Student: The target is a DUF2185 domain-containing protein from Bacteroidales: MKLKEEQKNKSVLTTSYVLTNGSPVTFVLYDEDGDWQLFGEEDVTDDEDAYLVSVDEILEMEPALRKLPDLQPGQAATREKDSTRWFIVEEEK

The starting design is a 73-residue minibinder: STTTYRFQVGEKVIRLSITKDMSLAETAAFANFAPVALKLKKGKELTEQDLKNASPYKKEIEELIKEAKKVNQ

The two are predicted to dock like this:
Amino acid sequence: MKLKEEQKNKSVLTTSYVLTNGSPVTFVLYDEDGDWQLFGEEDVTDDEDAYLVSVDEILEMEPALRKLPDLQPGQAATREKDSTRWFIVEEEK
Amino acid sequence: STTTYRFQVGEKVIRLSITKDMSLAETAAFANFAPVALKLKKGKELTEQDLKNASPYKKEIEELIKEAKKVNQ
């Protein structure tokens, strides 16, 4: 699944740093349940709240996500914040 | 269930796992490690912020830094 092909109103999990501070999304997890988790570079503590946003909203806020490759459930991808080239994290099975 | 991810710089391989029961903070720490390991694989210098972001995996990052210095001369 490519995130840009997901249902526009589907909720995805992200952080306050991405939503409020505009931090670049540098890590994406497409988990085994088919849910998306998106992180920037900032540390998240127990005091940080998870935030749900729509696919449409996060694609508008972080255009680099439109270049996210096809991920299968359980795969993750990462990039440097100054690059739009994503790398799928290698799995050990 | 557990997914194990593989991060390689030169001959050094770091293996980290994500489980469904991990907290947001634990998943975010893994998320911060991944792009830092990628920078090292590319032979790039790390910033102080990169090191702070990867703090729960400080030992693993230091091992990759040593290997990156070796392969970059």
């Amino acid at each position: 699944m490519k995130l840009k092909e997901e249902q526009k109103n589907k909720s995805v999990l992200t952080t306050s740093y991405v939503l409020t501070n505009g931090s670049p999304v540098t890590f994406v997890l497409y988990d085994e349940d088919g849910d998306w988790q998106l992180f920037g570079e900032e540390d998240v503590t127990d005091d940080e709240d998870a935030y749900l946003v729509s696919v449409d909203e996060i694609l508008e806020m972080e255009p680099a996500l439109r270049k996210l490759p096809d991920l299968q459930p359980g795969q993750a991808a990462t990039r440097e914040k100054d690059s739009t080239r994503w790398f799928i994290v290698e799995e050990e099975k | 269930s557990t997914t194990t991810y593989r991060f390689q710089v030169g001959e050094k391989v770091i293996r980290l796992s994500i489980t469904k029961d991990m907290s947001l903070a634990e998943t975010a720490a893994f998320a911060n490690f991944a792009p830092v390991a990628l920078k090292l694989k590319k032979g790039k210098e790390l910033t102080e912020q990169d090191l702070k972001n990867a703090s729960p995996y400080k030992k693993e990052i230091e091992e990759l830094i040593k290997e990156a210095k070796k392969v970059n001369q």

How does it sit on the target?

Tutor: Every structure and change in binding here is predicted rather than measured. The binder's first strand pairs with the backbone of target Glu90 and Glu92, while its Arg6 and Arg15 add salt bridges. Its first helix lies across target Phe27 and Phe39, ending near target Glu80 and Phe87.

Student: Sort tyrosine in place of Ala31, in that helix: stronger binder, weaker binder, or no change?

Tutor: A much weaker binder, by prediction. Alanine rests against target Phe27 and Phe39, and with tyrosine no reliable bound arrangement emerges. There is probably no room for the ring.

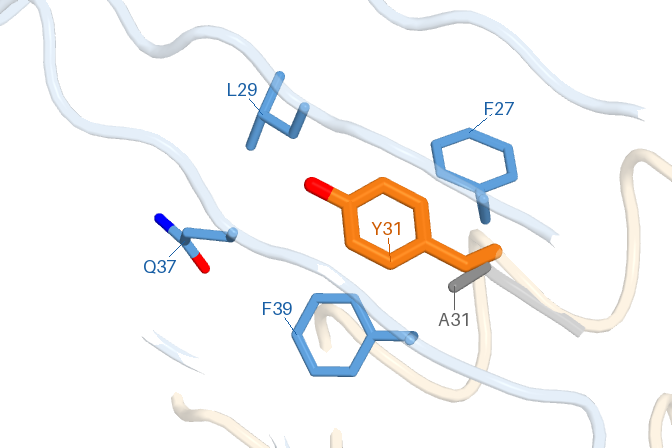
Tyrosine (orange) in place of binder Ala31 (gray), with target Phe27, Leu29, Gln37 and Phe39 in blue. Each close-up shows one of several predicted models, with close polar atoms joined by dashes; a bond that most other predictions lack is treated as absent in the text.

Student: Is glycine in place of Ala28, a turn earlier, an upgrade or a downgrade?

Tutor: Neither; a predicted sideways move. Glycine only grazes target Phe39 and Val44, which alanine packs against, so that methyl group seems dispensable. The starting design remains the current lead.

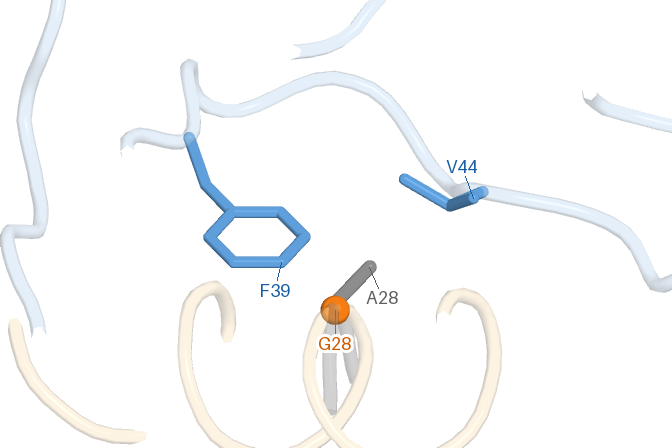
Glycine in place of Ala28, with target Phe39 and Val44.

Student: Rate valine in place of Ala37, in the same helix: helps, hurts, or neutral?

Tutor: It is predicted to help, and this candidate becomes the current lead. Neither residue keeps in contact with the target, so the contacts don't explain the gain.

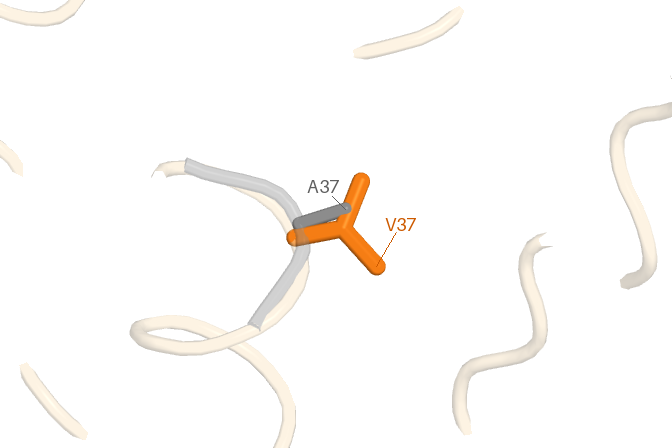
Valine in place of Ala37, with no target residue near enough to draw.

Student: What happens to complex formation with tyrosine in place of Arg6, phenylalanine in place of Leu24 and aspartate in place of Asn53?

Tutor: It is predicted to be strongly disfavoured. Tyrosine keeps the strand pairing but loses the salt bridges to target Glu90 and Glu92. Phenylalanine, in the first helix, still meets target Phe39, while aspartate, in the second, brings negative charge near target Glu41 and Asp43. A poorer charge match is plausible, but no single substitution can be blamed.

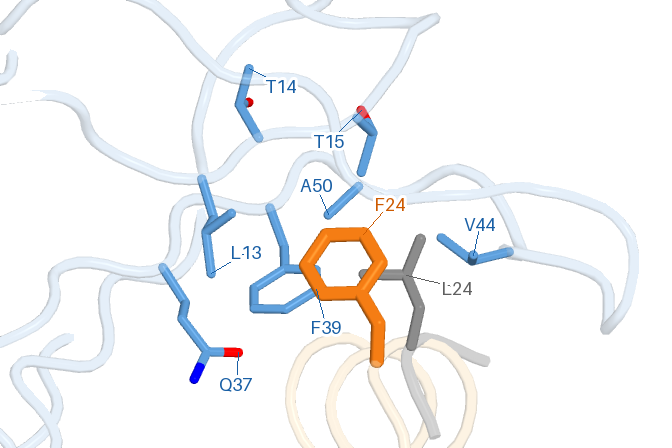
Phenylalanine in place of Leu24, with target residues including Thr15, Phe39, Val44 and Ala50.

Student: Does a candidate with asparagine in place of Arg15, serine in place of Ala29 and lysine in place of Pro56 enhance binding?

Tutor: No, it reduces predicted binding. On the second strand, asparagine still touches target Glu92 but cannot form arginine's salt bridge. That may be the cost, since the other two positions hardly reach the target, although their effects aren't separated.

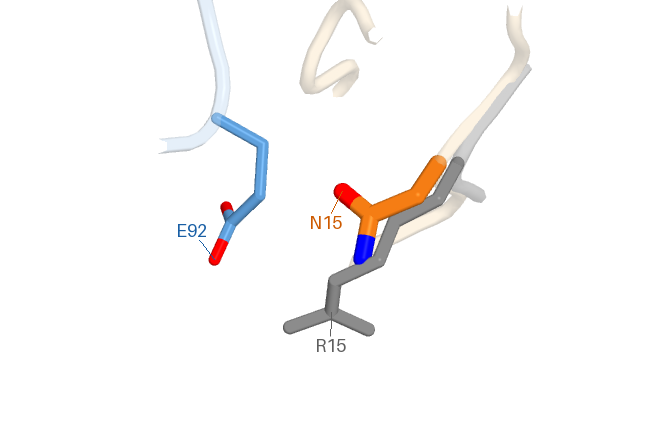
Asparagine in place of Arg15, with target Glu92.

Student: Is the binder stronger, weaker or unchanged with threonine in place of Leu38, late in the first helix?

Tutor: Much weaker, as modelled. Leucine reaches target Arg79, Glu80 and Phe87, whereas threonine keeps only Phe87. A short, polar side chain probably fills this patch poorly, and threonine is also less suited to a helix.

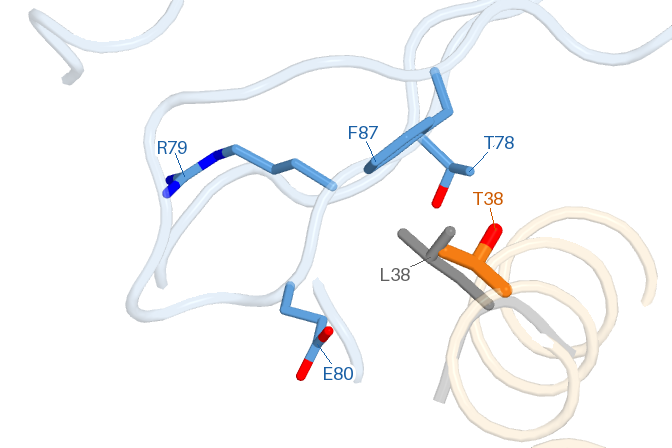
Threonine in place of Leu38, with target Thr78, Arg79, Glu80 and Phe87.

Student: Next door, is histidine in place of Lys39 an upgrade or a downgrade?

Tutor: A large predicted downgrade. Both residues lie against target Glu80, but binder Lys42 loses its contact with target Phe87. Histidine is mostly uncharged, so it may suit these acidic surroundings less than a flexible, positive lysine does.

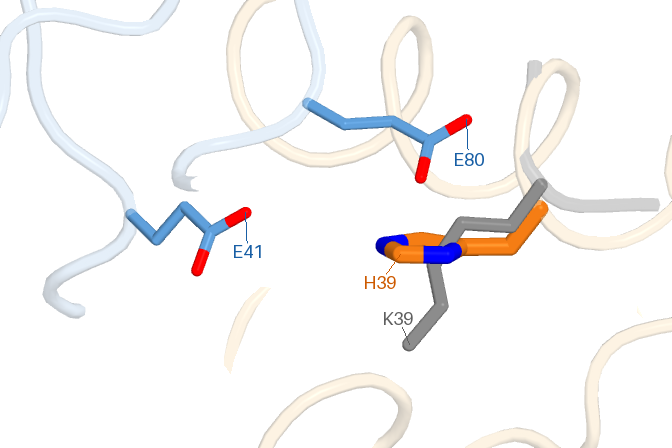
Histidine in place of Lys39, with target Glu41 and Glu80.

Student: Does glutamate in place of Arg6 help, hurt, or make no difference?

Tutor: It is expected to hurt. The backbone bond to target Glu90 survives, but both salt bridges go, and a negative charge now sits beside target Glu92. This single substitution suggests that the strand relies on charge as well as backbone pairing.

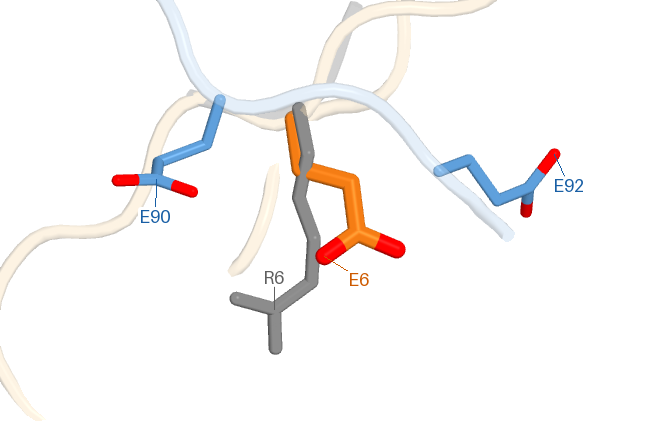
Glutamate in place of Arg6, with target Glu90 and Glu92.

Student: Predict the effect of valine in place of Ala31 on complex formation.

Tutor: It is predicted to be strongly disfavoured. As with tyrosine, the binder has no dependable placement. The helix apparently sits so close to target Phe27 and Phe39 that even valine is too bulky.

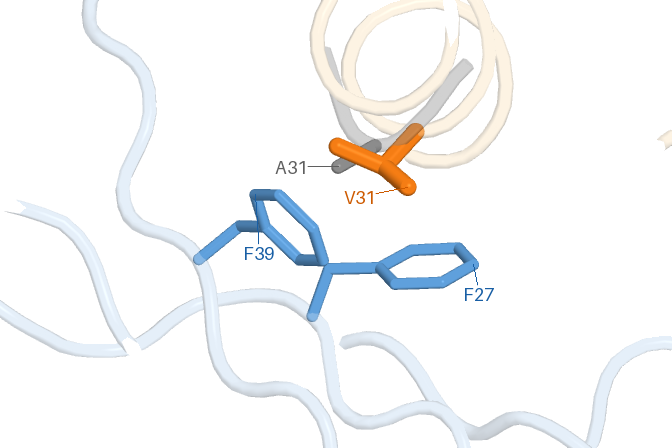
Valine in place of Ala31, with target Phe27 and Phe39.

Student: Does leucine in place of Pro35, within the first helix, enhance binding?

Tutor: Yes, it enhances predicted binding, and it joins Val37 in the current lead. Proline only brushes target Thr78 and Arg79, while leucine packs against target Glu41 and Glu80. Binder Leu24 and Ala25 also gain contact with target Val44, though a few contacts elsewhere go. Longer reach may help, as may restoring the backbone hydrogen bond donor that proline lacks.

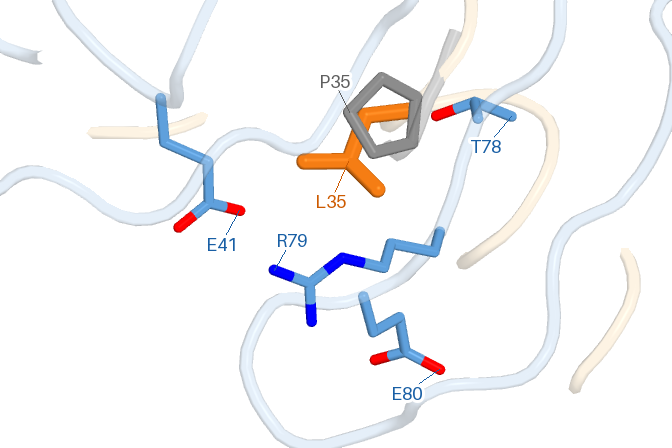
Leucine in place of Pro35, with target Glu41, Thr78, Arg79 and Glu80.

Student: Sort leucine in place of Tyr5, histidine in place of Arg6 and methionine in place of Lys52, taken together: stronger, weaker, or no change?

Tutor: Much weaker, by prediction. Leucine loses tyrosine's hydrogen bond to the backbone of target Gly74, and histidine gives up the salt bridges to target Glu90 and Glu92. In the second helix, methionine largely loses lysine's contact with target Asp43. Any of these could contribute.

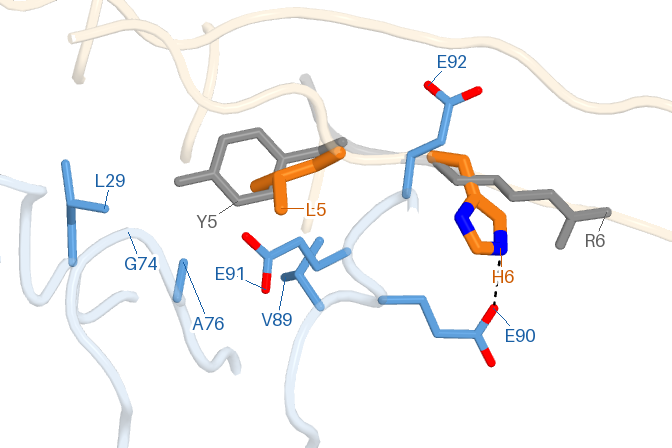
Leucine in place of Tyr5 and histidine in place of Arg6, with target residues including Gly74, Val89, Glu90 and Glu92.

Student: Is isoleucine in place of Leu51, in the second helix, an upgrade or a downgrade?

Tutor: Neither, as modelled, so the current lead stays. These similar side chains make no lasting contact with the target.

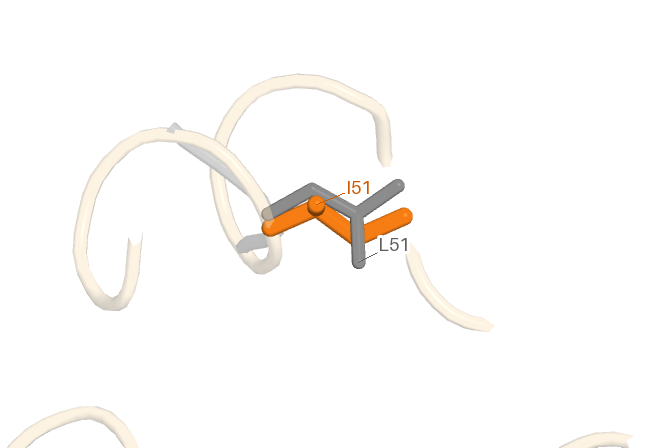
Isoleucine in place of Leu51, with no target residue near enough to draw.

Student: How would you rate arginine in place of Thr3, phenylalanine in place of Tyr5 and isoleucine in place of Val36?

Tutor: The combination is predicted to help, and all three enter the current lead. Threonine hydrogen-bonds to target Glu32, whereas arginine forms salt bridges with target Glu32 and Glu91 and bonds to the backbone of target Pro73. Phenylalanine loses the bond to target Gly74 but stays against target Val89 and Glu91. Position 36 makes no steady contact either way. Arginine is a plausible source of the gain, but no candidate isolates it.

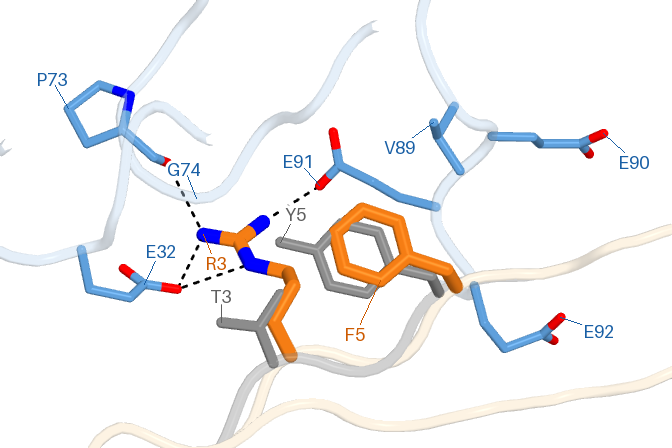
Arginine in place of Thr3 and phenylalanine in place of Tyr5, with target residues including Glu32, Pro73, Val89 and Glu91.

Student: Does asparagine in place of Lys39 enhance binding?

Tutor: No, it reduces predicted binding. In the current lead, this lysine forms a salt bridge with target Glu41, while asparagine merely skims target Glu80. Together with the histidine result, that suggests a preference for a long, positive side chain.

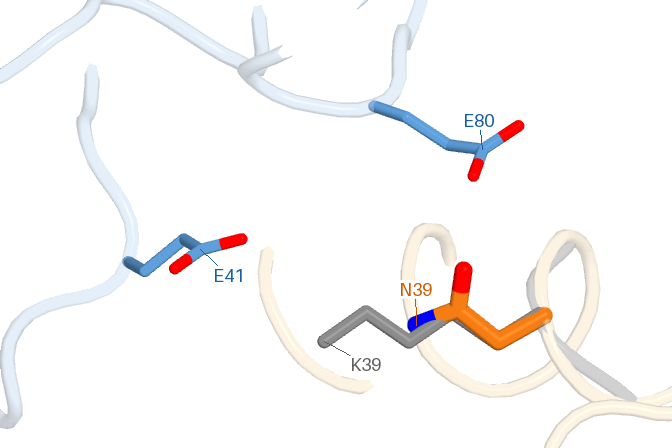
Asparagine in place of Lys39, with target Glu41 and Glu80.

Student: Stronger, weaker, or no change for isoleucine in place of Thr4, lysine in place of Leu35 and lysine in place of Glu45?

Tutor: A much weaker binder is predicted. Isoleucine keeps the pairing with target Glu92, and loop position 45 stays out of steady contact. Lys35 gains a salt bridge to target Glu41 but loses leucine's packing with target Thr26 and Glu80, and binder Lys39 loses its own bridge. The lysines may compete for one partner, though the three substitutions can't be judged separately.

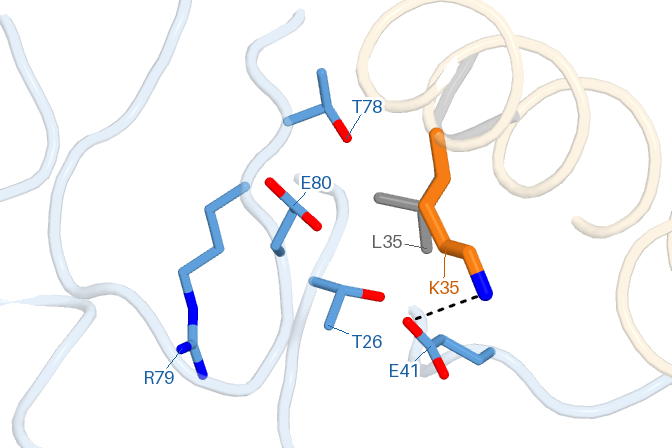
Lysine in place of Leu35, with target residues including Thr26, Glu41 and Glu80.

Student: Is arginine in place of Lys52 an upgrade or a downgrade?

Tutor: A sideways move in predicted binding, so lysine stays. Its salt bridge to target Asp43 fades to a glancing contact with arginine, which suggests that this bridge adds little.

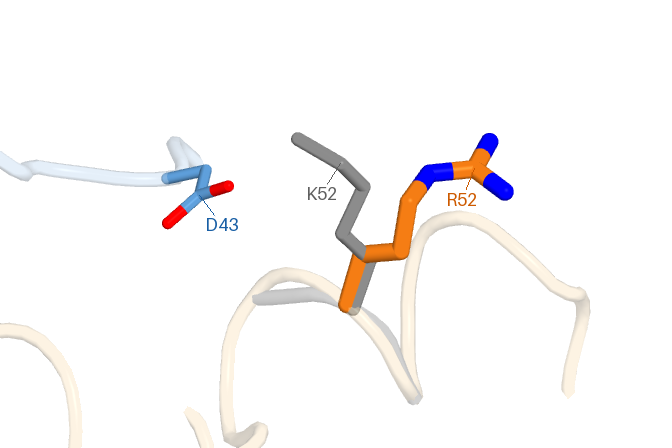
Arginine in place of Lys52, with target Asp43.

Student: Rate isoleucine in place of Phe5: helps, hurts, or neutral?

Tutor: It is predicted to hurt badly. Isoleucine still meets target Val89 and Glu91, but its neighbours slip: binder Arg3 loses its bond to target Pro73, and binder Thr4 and Arg6 lose packing with target Glu92 and Glu90, respectively. An aromatic ring may help seat the whole strand.

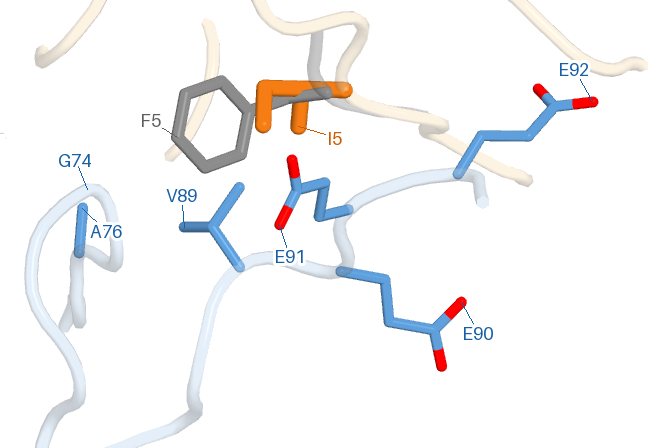
Isoleucine in place of Phe5, with target residues including Val89, Glu90, Glu91 and Glu92.

Student: How does phenylalanine in place of Lys42, at the end of the first helix, affect complex formation?

Tutor: It is predicted to leave it about the same, and isn't carried forward. The salt bridge to target Glu80 goes, while packing against target Phe87 remains. Contact between the rings may compensate, or the bridge may matter little.

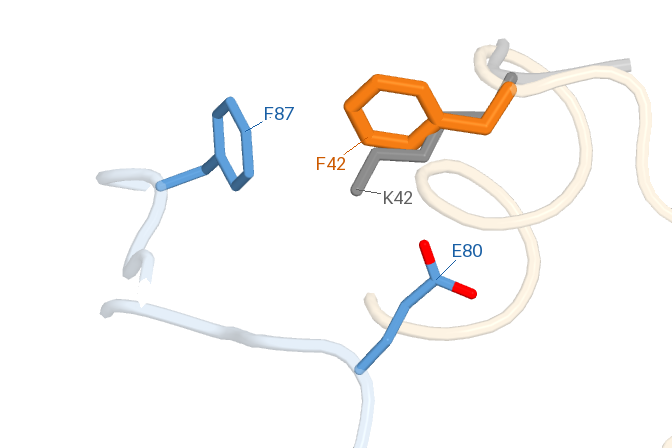
Phenylalanine in place of Lys42, with target Glu80 and Phe87.

Student: Which design is best overall?

Tutor: The current lead: STRTFRFQVGEKVIRLSITKDMSLAETAAFANFALIVLKLKKGKELTEQDLKNASPYKKEIEELIKEAKKVNQ

It differs from the start by carrying Arg3, Phe5, Leu35, Ile36 and Val37. Its predicted binding is far better, and its interface is modelled with confidence.

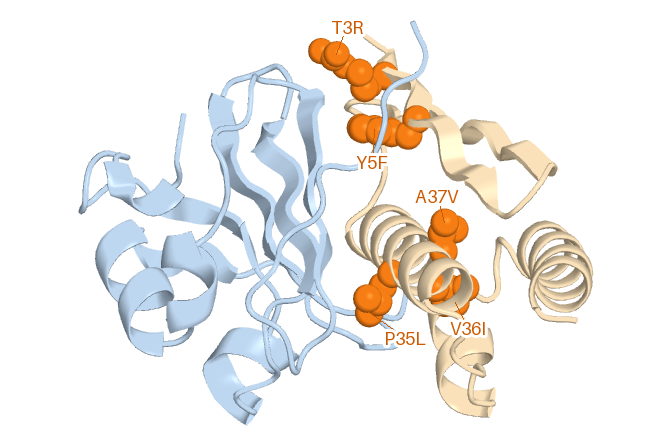
The final complex, with the target pale blue, the binder pale orange and side chains that differ from the start as orange spheres.

Student: What does this target want from a binder?

Tutor: The predictions favour a strand paired with the target's acidic stretch from Glu90 to Glu92. That means arginine at binder position 6 and an aromatic ring at 5, with arginines at 3 and 15 supported only by combined substitutions.

Along the binder's first helix, they favour a small alanine at 31 against target Phe27 and Phe39, leucines at 35 and 38 for packing, and lysine at 39 near target Glu41 and Glu80. Valine at binder position 37 is also preferred, without direct contact.

They argue against bulk at binder position 31, proline at 35, threonine at 38, isoleucine at 5 and negative charge at 6. Positive charge seems to pay only in particular places: the salt bridges from binder positions 42 and 52 appear dispensable, and a new one need not improve predicted binding when packing is lost alongside it.